Nanobody edits at a helix and strand of TusD

The target is TusD, a subunit of a sulfurtransferase complex from Gammaproteobacteria. The binding site consists mainly of a helix and a neighbouring strand near its C-terminus, and the binder is a 122-residue nanobody. All structures and outcomes here are computed, not measured, and real binding may differ.

Target sequence: MRFALLVTAAPDQEAAFLAWRFADAALAEGHEIVRVFFAGAGVAHGNLLSTPPRDETPLTARWQRLQEEHDIELVVCVAAALRRGVVDDLNARSWELPAANLAVGFLISGLGQLAEAQLEADRLVTFPG

Starting binder sequence: QVQLVETGGGLVQAGGSLRLSCAASGNLDGLILQGWYRQAPGKQRELVAAISADGDTVYADSVQGRFTISRDNAKNAVYLQMNSLTPEDTAVYFCNALLQPDPGSGELTSYWGQGTQVTVSS

Co-folded model of the target and the binder:
Amino acid sequence: MRFALLVTAAPDQEAAFLAWRFADAALAEGHEIVRVFFAGAGVAHGNLLSTPPRDETPLTARWQRLQEEHDIELVVCVAAALRRGVVDDLNARSWELPAANLAVGFLISGLGQLAEAQLEADRLVTFPG
Amino acid sequence: QVQLVETGGGLVQAGGSLRLSCAASGNLDGLILQGWYRQAPGKQRELVAAISADGDTVYADSVQGRFTISRDNAKNAVYLQMNSLTPEDTAVYFCNALLQPDPGSGELTSYWGQGTQVTVSS
């Protein structure tokens, strides 16, 4: 089965961890994750500067590992990202910002990626905050 | 239940304009996204334009600058203004609404209209 995920929960909310567990379990069962779309507070998943206590593995790193192992598409909504200070090199340059902080393996794109997921996925699952 | 009805399709000469309307009836609570998609003969359905519940918009590259999506919340209607039409825009155009009808549910619900034909003659 092909899944697309919409994650609006922030990384410190329970639903965010559940989203990662859902993706990990679905991939282990032989399903496909077409796209994970992070919107609202969920865009913080793409912030490479998230630094939890050393005895915790950050969700950002957990998502990066899934992306590396399964080549899943991790999309951060551009409008929500810019409002919340998550930027890639292109947007940092375009907005004349001093730095970019998007974690490797994530891409910033528009809500068109969520709209396209309706055509590509068999199921759309949401993880709200 | 949500029902979507498209109107405004038809035959137009290249360079012309059309305005598509999508009237929604029923409960739109939990609305995430509304949009227009199209399917040309022998091709897969593709995104044309979408608008979020917050008013953010997105357009396919092929229509950027020529098409405008807008929403009238009072009428529960979404519009697609199509200018500078070319024969490559010929397709059936579908309205879509994506909802999370039960807050906290793990499921999204997608509704589609029946489609309206747009034909652009050269």

Numbering is sequential along each chain and follows no antibody scheme. Initially, the binder's CDR1, CDR2 and framework cover the target helix from Leu111 to Leu119, with framework Tyr37 hydrogen bonding to the Ala115 backbone and to Gln118. CDR3 reaches Gln118 and the strand residues Leu124 and Thr126. Each round edits the current lead and is compared with it. Edited residues belong to the binder, and their contact partners belong to the target.

Round 1. The edit p.Asn96Glu replaces a CDR3 amide that hydrogen bonds to Gln118. The predicted verdict is strongly destabilizing for binding, and the starting design remains the lead. No reliable bound arrangement emerges, so new contacts cannot be assigned. A longer, charged side chain may be hard to accommodate where a neutral amide fits.

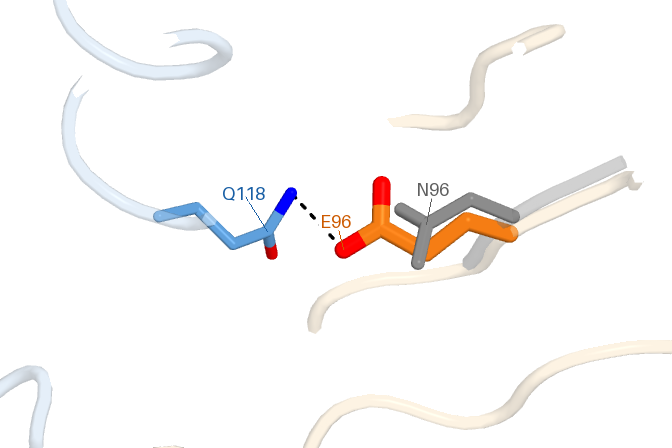
The edit p.Asn96Glu near target Gln118, with the old side chain gray, the new one orange and target residues blue. These views use one predicted model apiece and draw its polar contacts as dashes; some don't hold up in repeat predictions, and the text doesn't count them.

Round 2. In CDR2, p.Asp56Leu replaces an aspartate that forms a salt bridge with Arg83. Predicted binding holds steady, and the lead is unchanged. Leucine only grazes Ala79 and Leu111, which suggests that the lost salt bridge contributes little.

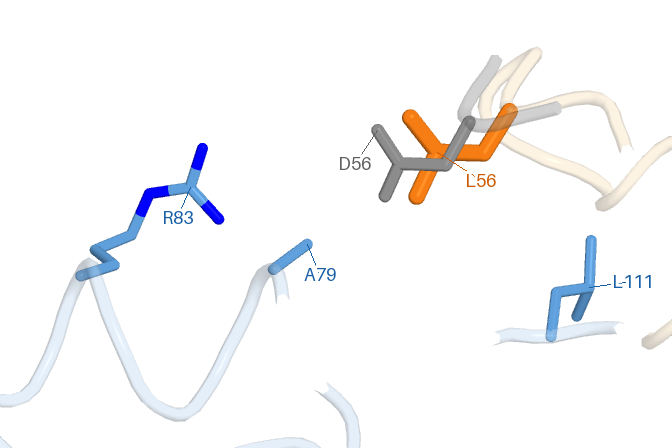
The edit p.Asp56Leu with target Ala79, Arg83 and Leu111.

Round 3. The edits are p.Ile32Trp and p.Leu98Asn. Ile32 in CDR1 brushes Leu6 and Leu114, while Leu98 in CDR3 rests against Gln118 and Leu124. The pair greatly weakens the predicted interaction and is discarded. The binder can no longer be placed with confidence. Crowding by tryptophan or loss of leucine's nonpolar surface could be responsible.

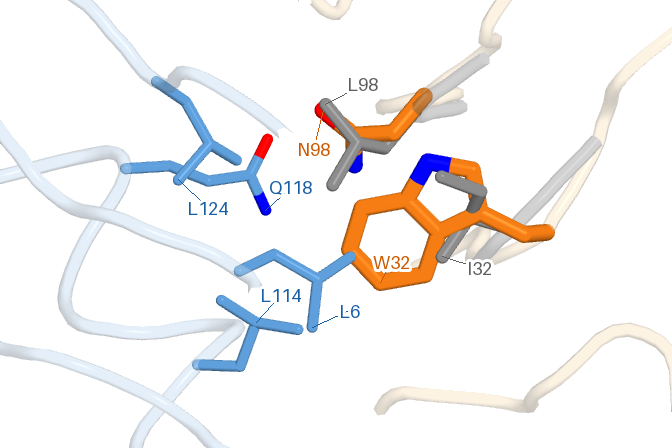
The edits p.Ile32Trp and p.Leu98Asn with target Leu6, Leu114, Gln118 and Leu124.

Round 4. The edit p.Leu33Phe enlarges a CDR1 side chain that lies against Leu111 and Ala115. It probably makes no difference to modelled binding and is not retained. The ring also reaches Leu114, but binder Ser52 loses contact with Leu111, and binder Leu98 with Gln118. These changes may offset each other.

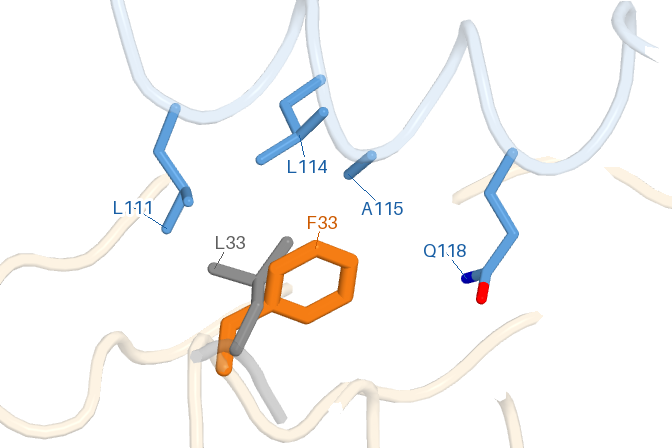
The edit p.Leu33Phe with target Leu111, Leu114, Ala115 and Gln118.

Round 5. In CDR3, p.Ser110Leu replaces a serine that hydrogen bonds to Gln118. If this edit is made, the binder is expected to bind worse, so serine stays. Leucine lies against Gln118 without a hydrogen bond, and its bulk may be a poor match for this polar spot.

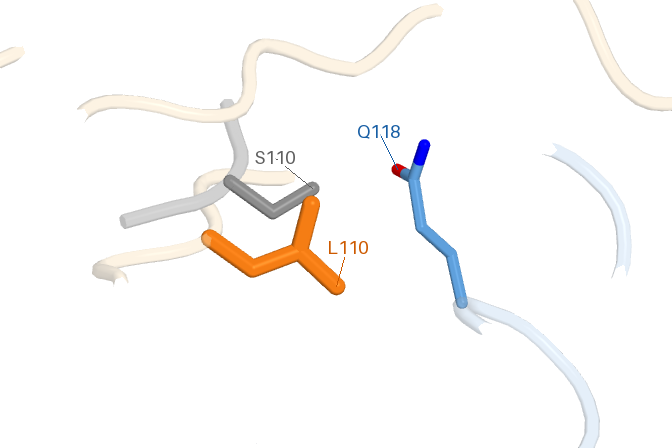
The edit p.Ser110Leu beside target Gln118.

Round 6. The edits p.Leu33Ile and p.Asp56Asn alter the leucine against Leu111 and Ala115 and the aspartate paired with Arg83. Swapping them in gives a stronger predicted binder, which becomes the current lead. Ile33 keeps the helix contacts and adds Leu114, while Asn56 gives up the salt bridge and skims Leu111. A better nonpolar fit or removal of the charge could help, but this round cannot separate them.

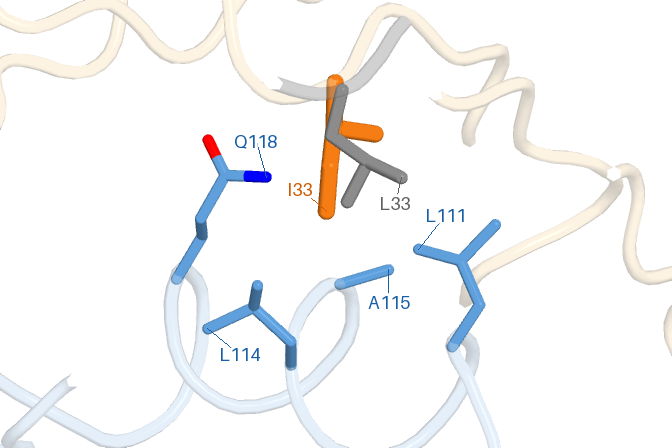
The edit p.Leu33Ile with target Leu111, Leu114, Ala115 and Gln118.

Round 7. The edits are p.Ile32Pro, p.Ile33Thr and p.Ile51Thr. Ile32 lightly contacts Leu114, Ile33 covers Leu111, Leu114 and Ala115, and Ile51 in CDR2 grazes Leu111. The computed verdict is strongly destabilizing for binding, and the set is dropped. Pro32 meets Leu6, Thr33 loses Ala115, Thr51 still grazes Leu111, and binder Leu98 gains Leu114. These modest shifts hardly explain so large a loss, though proline may strain CDR1 and threonine may be too polar at position 33.

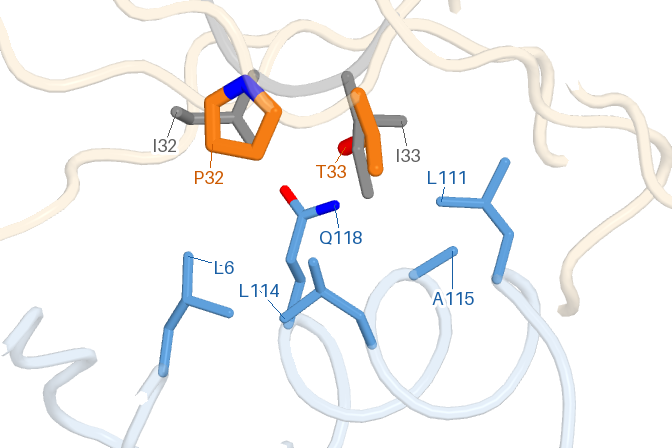
The edits p.Ile33Thr and p.Ile32Pro with target Leu6, Leu111, Leu114 and Ala115.

Round 8. This round combines p.Ile33Trp, p.Ala97His and p.Leu108Phe. Ile33 sits on the helix, and Ala97 in CDR3 is just within reach of Gln118. Leu108, also in CDR3, contacts Leu6, Leu124 and Thr126 and forms a backbone hydrogen bond with Leu124. Predicted binding worsens sharply, and the lead stands. The bound position becomes uncertain. Every edit adds bulk, so crowding is plausible, but none can be singled out.

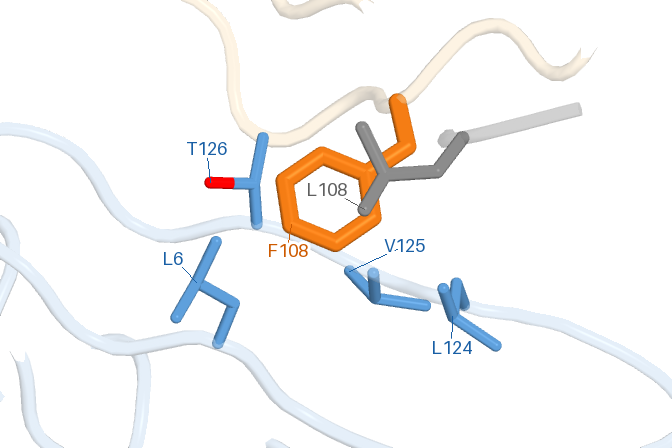
The edit p.Leu108Phe with target Leu6, Leu124, Val125 and Thr126.

Round 9. The edit p.Gly106Leu adds a side chain to a CDR3 residue whose backbone hydrogen bonds to that of Thr126. It strengthens the predicted interaction and is carried forward. Leu106 preserves the bond and lies against Val125 and Phe127. The gain may come from covering more of the strand or from a loop that is less flexible without glycine.

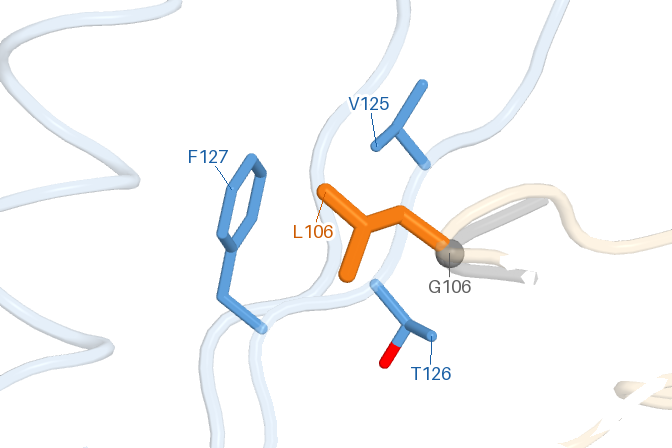
The edit p.Gly106Leu with target Val125, Thr126 and Phe127.

Round 10. The edits are p.Val58Ser, p.Gln100Arg and p.Ser110Pro. Val58 in CDR2 contacts Leu111 and Gly112, Gln100 in CDR3 lies on Thr126, and Ser110 hydrogen bonds to Gln118. Together they probably improve modelled binding, and all enter the current lead. Ser58 stays against Leu111 and hydrogen bonds to the Gly112 backbone, Arg100 extends to Pro128, and Pro110 only brushes Gln118. Binder Leu47 gains Gly112 and binder Ala50 gains Leu111, while Leu98 loses Leu124. Closer seating on the helix may contribute, although no edit is isolated. The hydrogen bond from position 110 is evidently dispensable here.

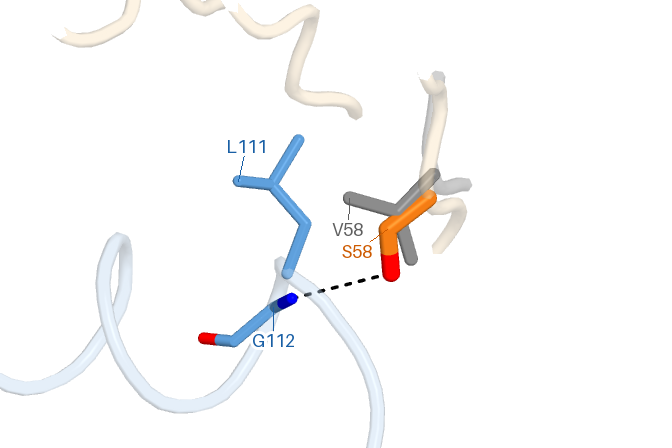
The edit p.Val58Ser with target Leu111 and Gly112.

Round 11. The edits p.Ser52Leu, p.Arg100Tyr and p.Pro110Ala replace a CDR2 serine against Leu111, the arginine over Thr126 and Pro128, and the proline near Gln118. With these, the binder is expected to bind worse, and they are set aside. Leu52 and Ala110 keep their predecessors' partners, while Tyr100 trades Pro128 for Leu6. Binder Leu98 and Pro101 gain contacts, but Ile32, Leu47 and Ala50 lose theirs with Leu6, Gly112 and Leu111, respectively. The binder may be shifting into a less favorable position.

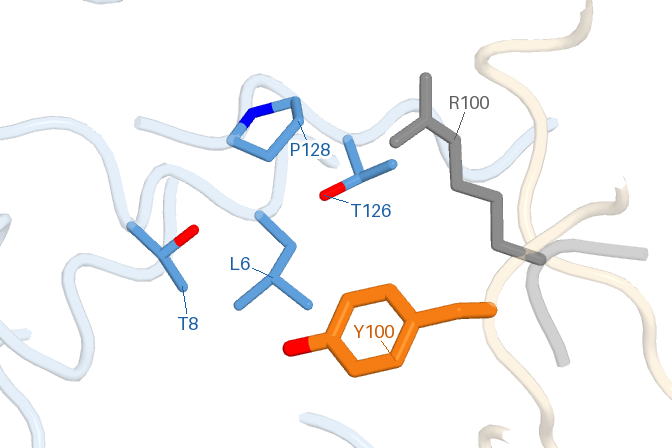
The edit p.Arg100Tyr with target Leu6, Thr8, Thr126 and Pro128.

Round 12. The edits p.Ser58Thr and p.Glu107Asp alter the serine bonded to Gly112 and a CDR3 glutamate that forms a salt bridge with Arg123. Swapping them in leaves predicted binding much like that of the current lead, which is kept. Thr58 contacts Leu111 and Gly112 without the hydrogen bond, and Asp107 maintains the salt bridge. Binder Leu108 gains Val125 as Ala50 loses Leu111. Both positions appear to tolerate close chemical relatives.

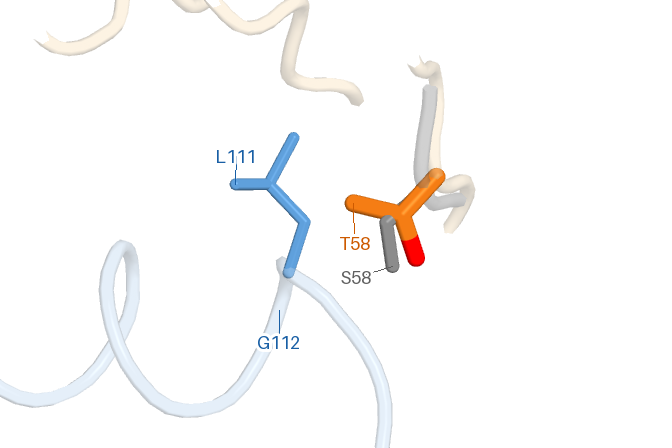
The edit p.Ser58Thr with target Leu111 and Gly112.

Round 13. The edits are p.Ile51Thr, at the margin of Leu111, and p.Arg100His, over Thr126 and Pro128. The predicted verdict is neutral for binding, and neither is adopted. Thr51 remains marginal, and His100 keeps only Thr126, so reaching Pro128 seems unnecessary. Tolerance of Thr51 also points to the CDR1 edits as the likelier problem in round 7.

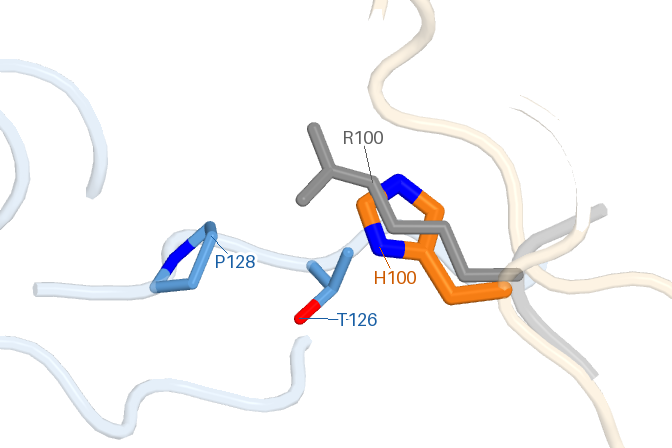
The edit p.Arg100His with target Thr126 and Pro128.

Round 14. The edit p.Ile33Leu reverts an isoleucine that now contacts Leu111 and Ala115. Computed binding is steady, and isoleucine stays. Leucine covers the same residues plus Leu114. The two appear interchangeable, which hints that Asn56 mattered in round 6, although the surrounding sequence has since changed.

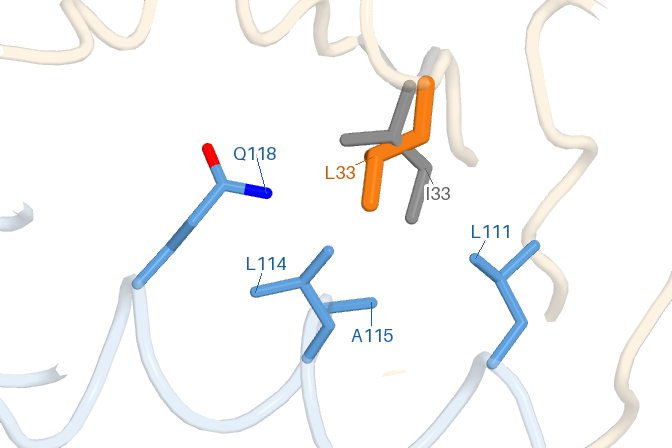
The edit p.Ile33Leu with target Leu111, Leu114, Ala115 and Gln118.

Round 15. The edit p.Leu106Gln replaces the leucine against Val125 and Phe127, whose backbone bonds to Thr126. It leaves the predicted interaction essentially alone and is not kept. Glutamine loses Val125 but retains Phe127 and the backbone bond. The advantage over glycine therefore seems not to require a hydrophobic side chain.

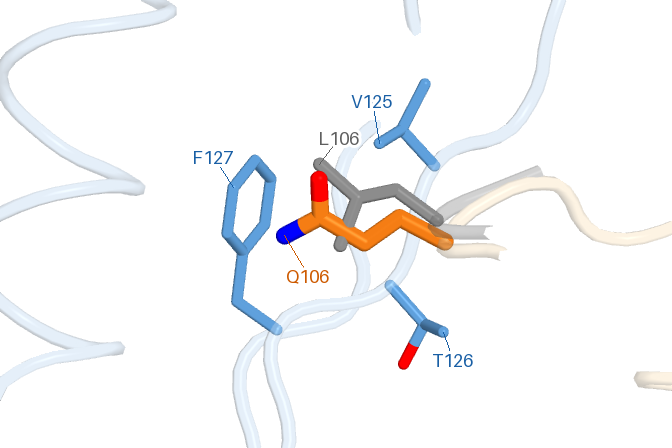
The edit p.Leu106Gln with target Val125, Thr126 and Phe127.

Round 16. The edits are p.Ala50Gly, p.Asn96Leu and p.Arg100Phe. Ala50 in CDR2 contacts Leu111, Asn96 hydrogen bonds to Gln118, and Arg100 spans Thr126 and Pro128. The set probably impairs modelled binding severely and is discarded. No dependable complex is obtained. Loss of Asn96 is a plausible cause given round 1, but the other edits may contribute.

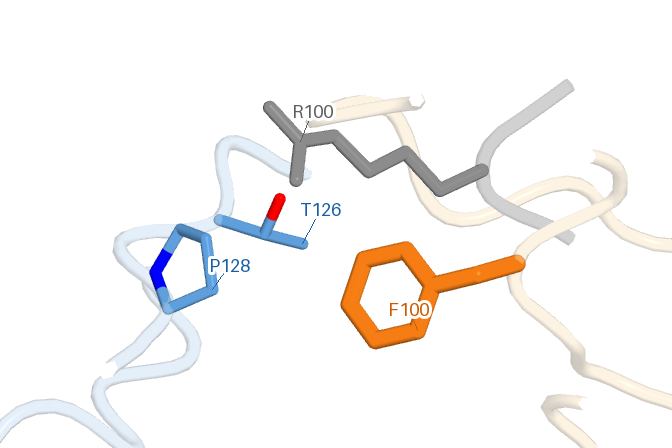
The edit p.Arg100Phe with target Thr126 and Pro128.

The best design overall is the lead from round 10, carrying p.Leu33Ile, p.Asp56Asn, p.Val58Ser, p.Gln100Arg, p.Gly106Leu and p.Ser110Pro. Its interface is confidently modelled, and it is predicted to bind far better than the starting design.

Final binder sequence: QVQLVETGGGLVQAGGSLRLSCAASGNLDGLIIQGWYRQAPGKQRELVAAISADGNTSYADSVQGRFTISRDNAKNAVYLQMNSLTPEDTAVYFCNALLRPDPGSLELTPYWGQGTQVTVSS

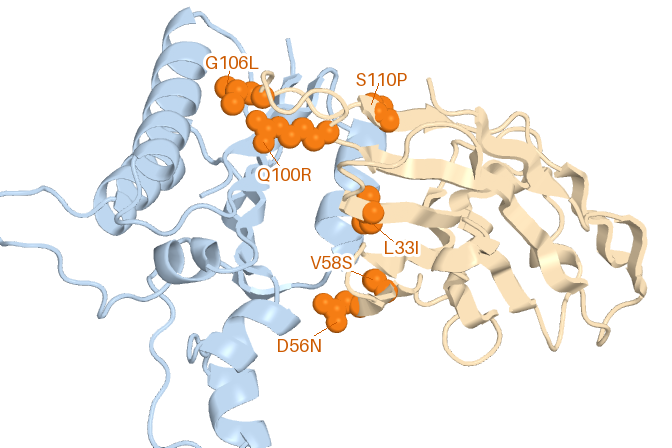
The whole final complex, with the target pale blue, the binder pale orange and side chains that differ from the start as orange spheres.

On the target helix, the predictions favor a nonpolar side chain at binder position 33 (isoleucine, leucine or phenylalanine), with serine or threonine tolerated at 58. They favor keeping the neutral amide of Asn96 against target Gln118. Binder Tyr37, Arg45, Leu47 and Trp112 also contact this helix, but their importance is untested.

Along the target strand, the favored binder makes backbone hydrogen bonds from positions 106 and 108. It has leucine or glutamine rather than glycine at 106, leucine at 108, and an acidic residue at 107 facing target Arg123. Arginine or histidine suits position 100, proline is accommodated at 110, and the salt bridge from 56 is unnecessary.

The predictions argue against glutamate at 96 and leucine at 110. Tryptophan at 32 or 33, proline at 32, threonine at 33, asparagine at 98, and tyrosine or phenylalanine at 100 also warrant caution, although each is seen only alongside other edits.